Minibinder variants against a YpoC-like domain-containing protein

The target is a YpoC-like domain-containing protein from Bacillaceae.

Target sequence: MDITVPRELKHPLFFPDVNLKGIGREGEGIFFFPELLYYTEHSGLAPWLNSENEIPKLADKWKRIKDELVSLLKKRNIDIGLQMLKGIEIYFTLLFWSNEKPVQLFEWEKEVKLLDCKPINLVERLGFIVAKYHTYPAFIQLSELFTEQQKHYARKITIEKYKQK

Starting binder sequence: MEKLIKELASMSKSEFFKFLEEAEESDNLSFLNEMFDEVEKSAGDDEEIKESLEKLKKWVVEYLENN

Predicted starting complex, target first:
């Protein structure tokens, strides 16, 4: 199937070409595939509204990517850029889905300011990660954001769970 | 697990908050929530366990909203 990247997902790192061709049904190799289908009305599925079941899956994906990044960082002359982009995708997804919203990449700096469940100083920290995603310092900061986001989400769902009676 | 719930409920609030701080630092808040769910399911009509869980849940919310 062929899809043009919607405005909400326009970002040069994740979609350097906005004309996606030959997309498989499972979205192999496509960043933000659930949002891509949602924003283009190819699917009505909204996994961000089922966050308690979906967030643990994101945590598992991050663990696998993190382990791969650790392994790659031990090797000489290895570009970690692709695995870092996969990690940043998972982080954007965890961030927005923790707030029951689909990922919005276009002007994300403005969008993340509206989110309640997020780490402190997020715009500067995530902006650094996106700008320097090939680098070891970006990997360390990304790992810290994951840990902080998971803590904020765990607090959020616990309060919601026990205040509902 | 019911024995653990009774032990936690016998603590002072300040002792329980220290337990929560340690659980959160160890990423065990989700595990604690699962344990409460399992005990609540298995307790049936045991009023002592139900009262203990309700007290602990209120203390968890108080801790998280103030820390």
């Amino acid at each position: 199937m062929d899809i043009t990247v919607p405005r909400e997902l326009k970002h040069p790192l994740f979609f350097p070409d906005v004309n996606l061709k030959g997309i498989g049904r499972e979205g192999e190799g496509i960043f933000f595939f659930p949002e891509l289908l949602y924003y283009t009305e190819h699917s009505g599925l909204a996994p961000w509204l089922n966050s308690e079941n979906e967030i643990p899956k994101l945590a598992d994906k991050w663990k696998r990517i993190k382990d791969e990044l650790v392994s790659l960082l031990k090797k000489r002359n290895i570009d970690i850029g692709l695995q870092m982009l996969k990690g940043i995708e998972i982080y954007f997804t965890l961030l927005f889905w923790s707030n029951e919203k689909p990922v919005q990449l276009f002007e994300w700096e403005k969008e993340v300011k509206l989110l309640d469940c997020k780490p402190i100083n997020l715009v500067e920290r995530l902006g650094f990660i996106v700008a320097k995603y090939h680098t070891y310092p970006a990997f360390i900061q990304l790992s810290e954001l994951f840990t902080e986001q998971q803590k904020h989400y765990a607090r959020k769902i616990t309060i919601e769970k026990y205040k509902q009676k | 697990m019911e024995k653990l719930i009774k032990e936690l409920a016998s603590m002072s609030k300040s002792e329980f908050f220290k337990f929560l701080e340690e659980a959160e630092e160890s990423d065990n808040l989700s595990f604690l929530n699962e344990m409460f769910d399992e005990v609540e399911k298995s307790a049936g009509d045991d009023e002592e366990i139900k009262e203990s869980l309700e007290k602990l849940k209120k203390w968890v919310v108080e801790y998280l909203e103030n820390n």

All structures and binding outcomes here are computed predictions, and none has been checked by experiment.

Candidate 1. The starting binder, as the first parent, takes L to E at position 29, F to Y at 36 and N to L at 67. Binder L29 rests on target A154 and R155, while F36 grazes target Y162 and N67 grazes target R155. Where these swaps are made, predicted affinity falls steeply, and the parent stays. No reliable bound arrangement emerges. Putting a charge against the small, nonpolar A154 is a plausible cause, though the three swaps cannot be separated.

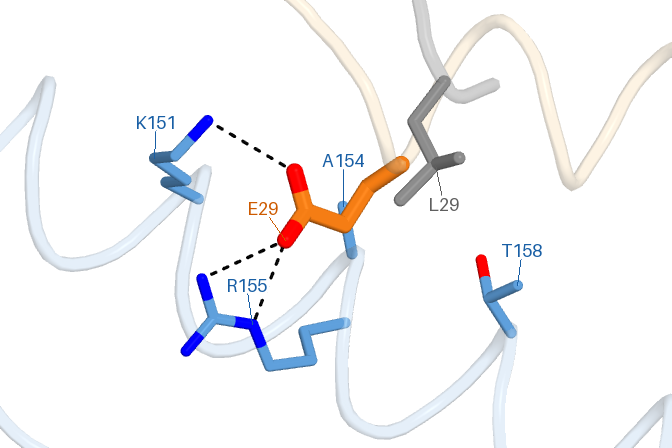
L to E at binder position 29 near target K151, A154, R155 and T158, with the old side chain gray, the new one orange and target residues blue. Only one of the repeated predictions is pictured each time, with dashes for its possible hydrogen bonds; the text follows the consensus of the predictions, so the two can differ.

Candidate 2. The swaps are A to G at position 9, N to V at 33 and V to I at 60. Binder A9 has no lasting target contact, N33 hydrogen-bonds to target T158 and Y162, and V60 lies against that same tyrosine. Compared with the parent, this set is predicted to enhance affinity, and it becomes the new parent. V33 trades the hydrogen bonds for packing on target T158, K161 and Y162, I60 still meets Y162, and G9 makes no steady contact. A threonine methyl, a lysine stem and an aromatic ring may suit valine better than an amide, although its share is not isolated.

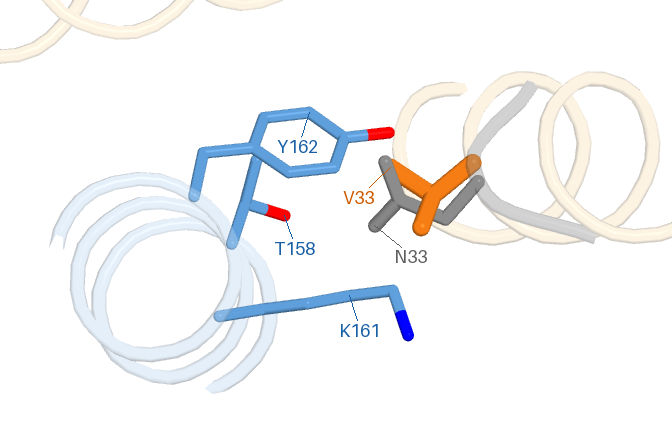
N to V at binder position 33, with target T158, K161 and Y162.

Candidate 3. Helix 3 takes V to Y at position 33, D to Q at 37 and E to Q at 40. Binder V33 sits among target T158, K161 and Y162, while D37 and E40 form salt bridges with target K161 and K165, respectively. The variant is modelled as a much worse binder than the parent and is dropped. Its placement on the target is uncertain. Tyrosine may be too large for the valine's space, and neutral glutamines cannot replace the charge pairing.

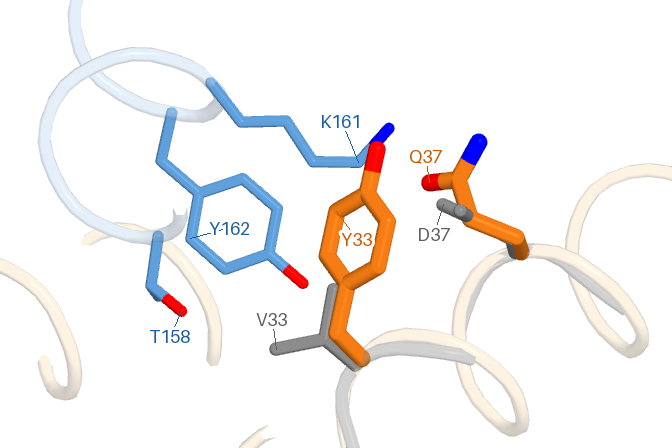
V to Y at binder position 33 and D to Q at 37, laid onto the parent's pose beside target T158, K161 and Y162.

Candidate 4. The swaps are D to N at position 46, in a loop, and K to R at 58, in helix 4. Neither original residue touches the target consistently. With these swaps, predicted affinity is roughly preserved, and the parent is kept. The replacements also make no steady contact, which probably explains why these mild changes matter little.

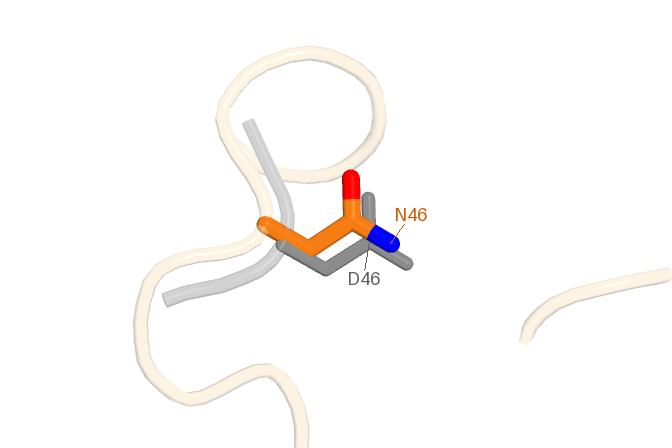
D to N at binder position 46, with no target residue close enough to draw.

Candidate 5. The only swap is L to W at position 64, in helix 4. Binder L64 nestles against target R155, T158 and I159 and makes a backbone hydrogen bond to R155. Relative to the parent, tryptophan is predicted to reduce affinity sharply, and it is not kept. W64 retains those contacts, and binder V61 now reaches target I159. However, binder E24 loses its packing on target K151 and R155, along with its salt bridge to R155. The bulky ring probably shifts the fit enough to disrupt this neighbouring patch.

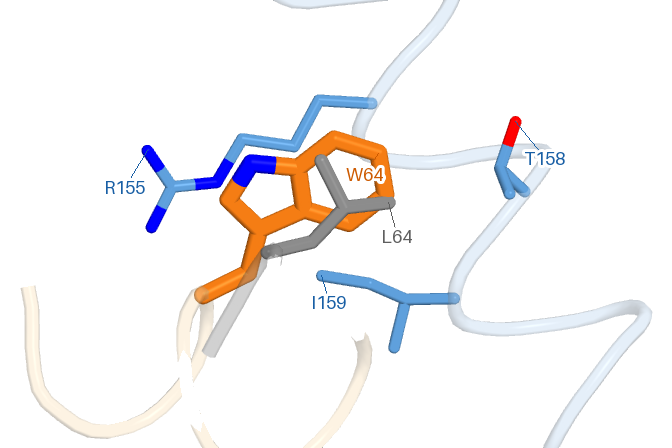
L to W at binder position 64, with target R155, T158 and I159.

Candidate 6. Helix 4 takes V to T at position 61, L to F at 64 and E to R at 65. Binder V61 leans on target Y162 and K163, L64 covers target R155, T158 and I159, and E65 pairs with target K163. This variant is expected to bind far less well than the parent, which stays. The model gives no dependable complex. Each swap is suspect: threonine adds polarity to a packing contact, phenylalanine adds bulk, and arginine sets a positive charge beside a lysine.

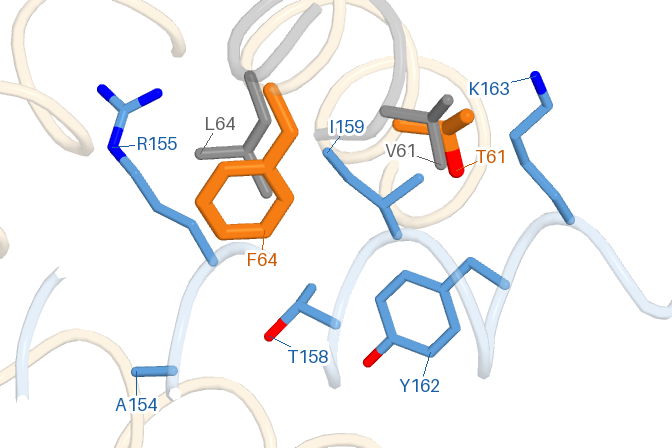
L to F at binder position 64 and V to T at 61, laid onto the parent's pose with target A154, R155, T158, I159, Y162 and K163.

Candidate 7. The single swap is S to L at position 30, in helix 3, where the serine only brushes target A154. With this swap, predicted affinity climbs, and the candidate becomes the parent. L30 packs against target A154 and I157, while binder E24 gives up its packing on target K151. The gain belongs to this swap alone, probably because leucine covers a hydrophobic patch that serine is too short and polar to use.

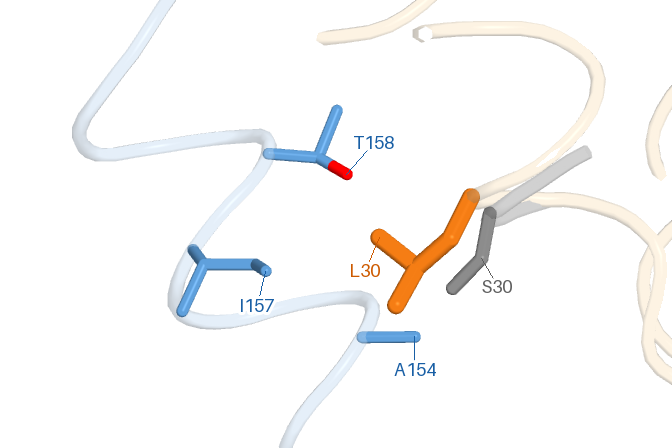
S to L at binder position 30, with target A154, I157 and T158.

Candidate 8. The swaps are L to Q at position 64 and E to A at 65. Binder L64 lies across target R155, T158 and I159, and E65 makes the salt bridge to target K163. Against the parent, the pair is predicted to weaken binding greatly and is discarded. No trustworthy pose is found. Glutamine is probably a poor substitute on a largely nonpolar patch, and alanine has no charge to offer the lysine.

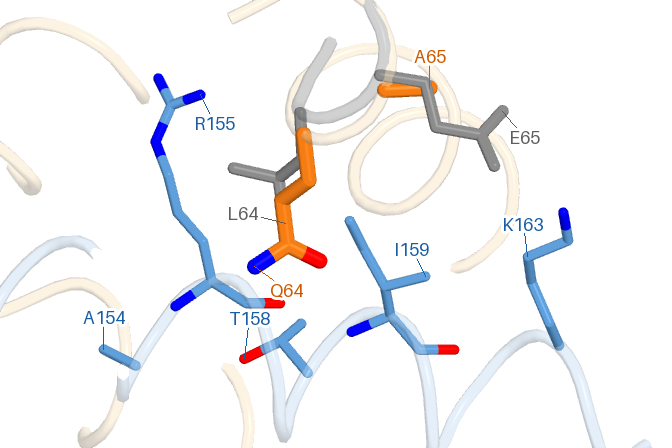
L to Q at binder position 64 and E to A at 65, laid onto the parent's pose near target A154, R155, T158, I159 and K163.

Candidate 9. The swaps are E to Q at position 24, L to F at 30 and E to D at 65. Binder E24 and E65 pair with target R155 and K163, respectively, and L30 covers target A154 and I157. The variant is a far poorer predicted binder than the parent and goes no further. Its contacts cannot be assigned with confidence. Though conservative in appearance, the swaps remove one charge, shorten another's reach and introduce a rigid ring, any of which could spoil the fit.

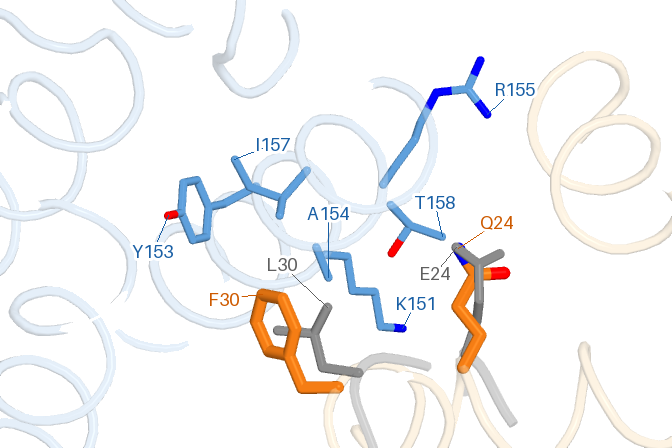
L to F at binder position 30 and E to Q at 24, with target K151, Y153, A154, R155, I157 and T158.

Candidate 10. The swaps are F to L at position 36, E to D at 40 and E to S at 65. In this parent, F36 and E40 only skim target Y162 and K165, respectively, while E65 holds its salt bridge to target K163. Where these swaps are made, modelled affinity drops, so the parent remains. L36 still skims Y162, D40 has no steady contact, and S65 scarcely reaches K163. Binder L64 also loses its backbone hydrogen bond to target R155. A new salt bridge from binder E54 to target K165 apparently fails to offset the looser hold of helix 4.

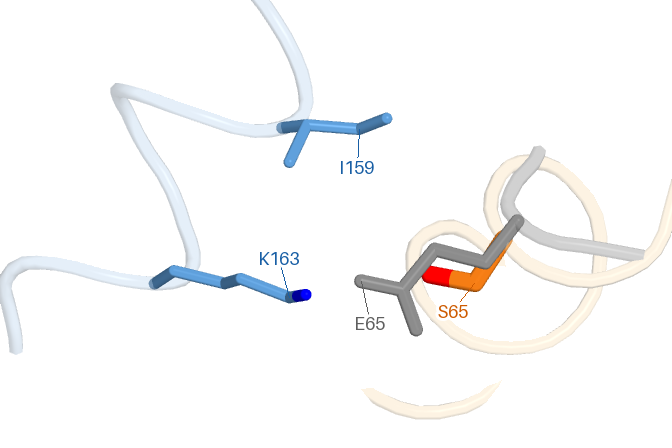
E to S at binder position 65, with target I159 and K163.

Candidate 11. Three positions return to their starting residues: L to S at 30, V to N at 33 and I to V at 60. Binder L30 packs on target A154 and I157, V33 on target T158, K161 and Y162, and I60 on Y162. Compared with the parent, the reversal is predicted to lower affinity substantially, and it is not adopted. S30 hardly meets A154, N33 again hydrogen-bonds to T158 and Y162, and V60 keeps its tyrosine contact. Binder E24 regains target K151, and binder E54 pairs with target K165. These added contacts seem to be worth less than the hydrophobic packing lost from helix 3.

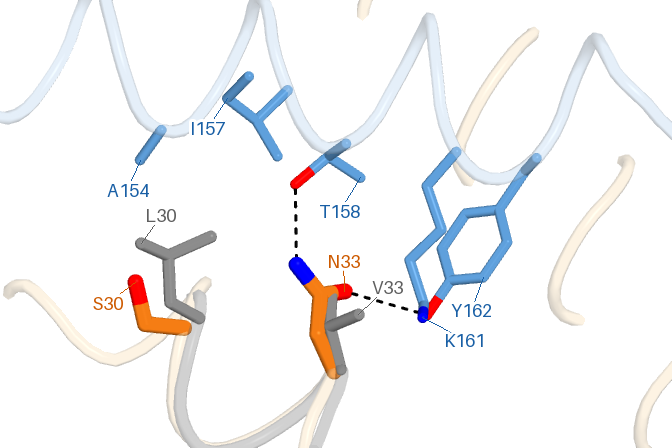
V to N at binder position 33 and L to S at 30, with target A154, I157, T158, K161 and Y162.

Candidate 12. The swaps are L to I at position 4, E to K at 38 and I to V at 60. Of the original residues, only I60 steadily touches the target, at Y162. The variant is predicted to bind about as well as the parent, which is retained. V60 still packs on the tyrosine, and I4 and K38 make no lasting contact. Either branched residue appears adequate at 60, which points toward position 33 as the more likely source of the gain in candidate 2.

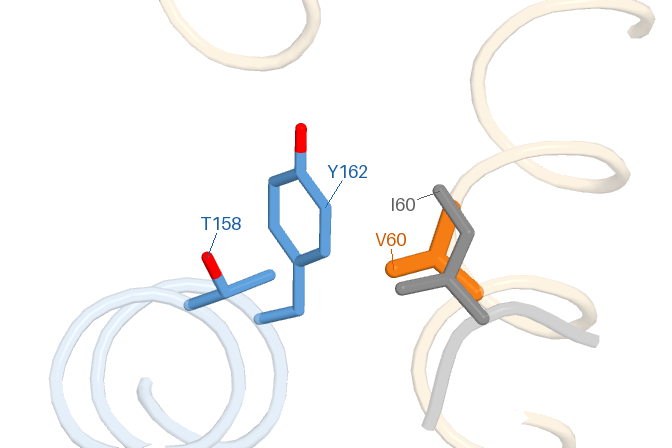
I to V at binder position 60, with target T158 and Y162.

Candidate 13. The swaps are E to W at position 24, L to I at 30 and V to E at 61. Binder E24 pairs with target R155, L30 rests on target A154 and I157, and V61 meets target Y162 and K163. With this set, predicted affinity plunges, and the parent stands. No convincing complex is modelled. Losing the acid at 24 and placing one in the packing site at 61 are both plausible causes, so isoleucine at 30 cannot be judged separately.

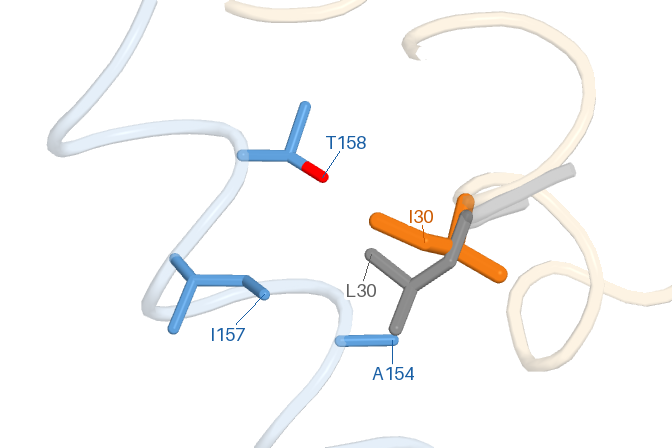
L to I at binder position 30, laid onto the parent's pose with target A154, I157 and T158.

Candidate 14. The swaps are E to Q at position 24, L to A at 29 and L to V at 64. All three original residues engage target R155, the glutamate through a salt bridge. Binder L29 also touches target A154, and L64 touches target T158 and I159. Relative to the parent, the set is predicted to cut affinity severely and is rejected. The binder's position is left unresolved. Removing the charge and shortening both leucines probably strips support from the arginine's tip and stem together.

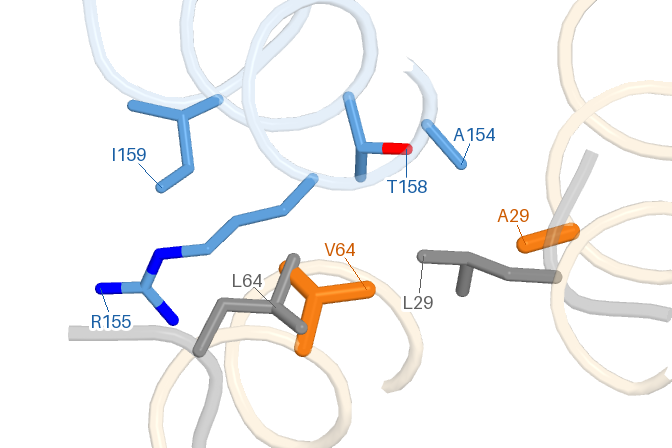
L to V at binder position 64 and L to A at 29, with target A154, R155, T158 and I159.

Candidate 15. The swaps are A to V at position 23, in helix 2, and E to R at 38, in helix 3. Neither original residue has a persistent target contact. The variant is a better predicted binder than the parent and replaces it. V23 and R38 make no steady contact either, so the contacts do not explain the gain. An effect on the binder's own fold is possible.

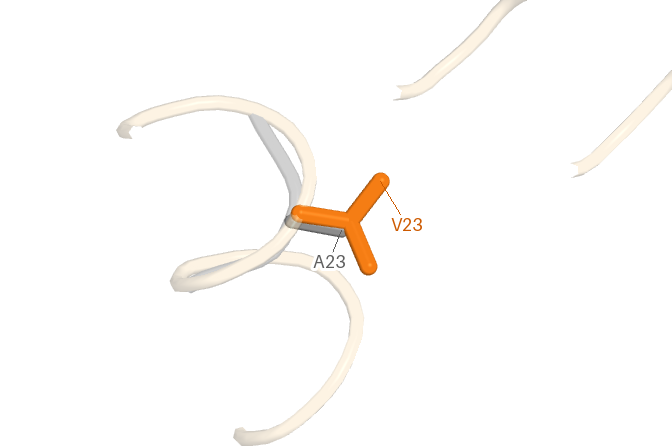
A to V at binder position 23, with no target residue close enough to draw.

Candidate 16. The swaps are E to K at position 21, D to M at 27 and S to A at 42. Binder D27, in a loop, grazes target Q150, and the other two have no steady contact. Where these swaps are made, predicted affinity rises, and all three are kept. M27 lies along target T147, Q150 and K151, while K21 and A42 stay out of regular contact. Flexible methionine probably extends the interface over the carbon-rich parts of these polar residues, though it is not tested alone.

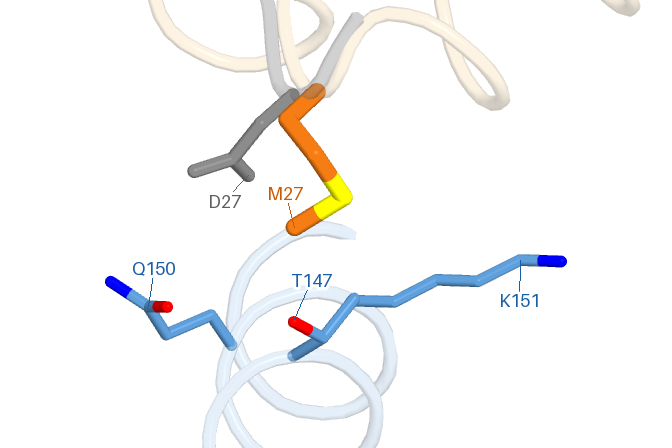
D to M at binder position 27, with target T147, Q150 and K151.

Candidate 16 is the best design overall, with a confidently modelled interface and much stronger predicted binding than the start. It carries the swaps from candidates 2, 7, 15 and 16.

Final binder sequence: MEKLIKELGSMSKSEFFKFLKEVEESMNLLFLVEMFDRVEKAAGDDEEIKESLEKLKKWIVEYLENN

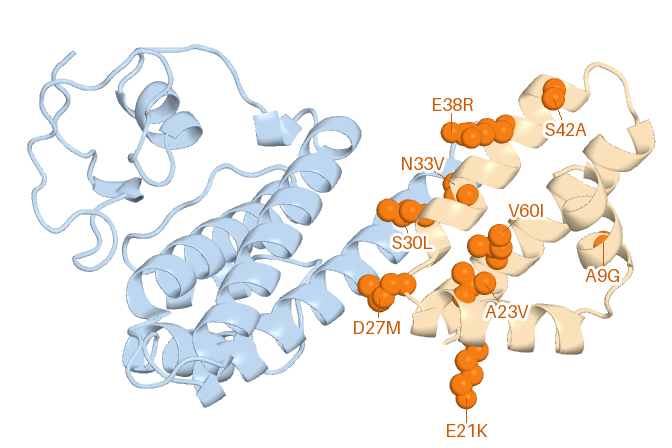
The final complex, with the target pale blue, the binder pale orange and side chains that differ from the start shown as orange spheres.

The predictions favor a binder that lays nonpolar side chains along the helical target surface from T147 to K163. On the binder, that means leucines at 29 and 30 over target A154, R155 and I157, valine at 33 against target T158, K161 and Y162, and leucine at 64 on target R155, T158 and I159. Binder K57, V61 and either isoleucine or valine at 60 surround target Y162, and methionine at 27 appears to extend the coverage to target T147, Q150 and K151. Acidic binder residues complete the interface, with E24 pairing with target R155, D37 with target K161 and E65 with target K163.

The predictions disfavor tryptophan at 64 and serine at 30 most directly. Evidence from combined swaps also argues against other replacements for L64, aromatic rings at 30 or 33, polar or charged residues at 29, 33 or 61, and neutralizing, shortening or reversing the salt-bridging acids.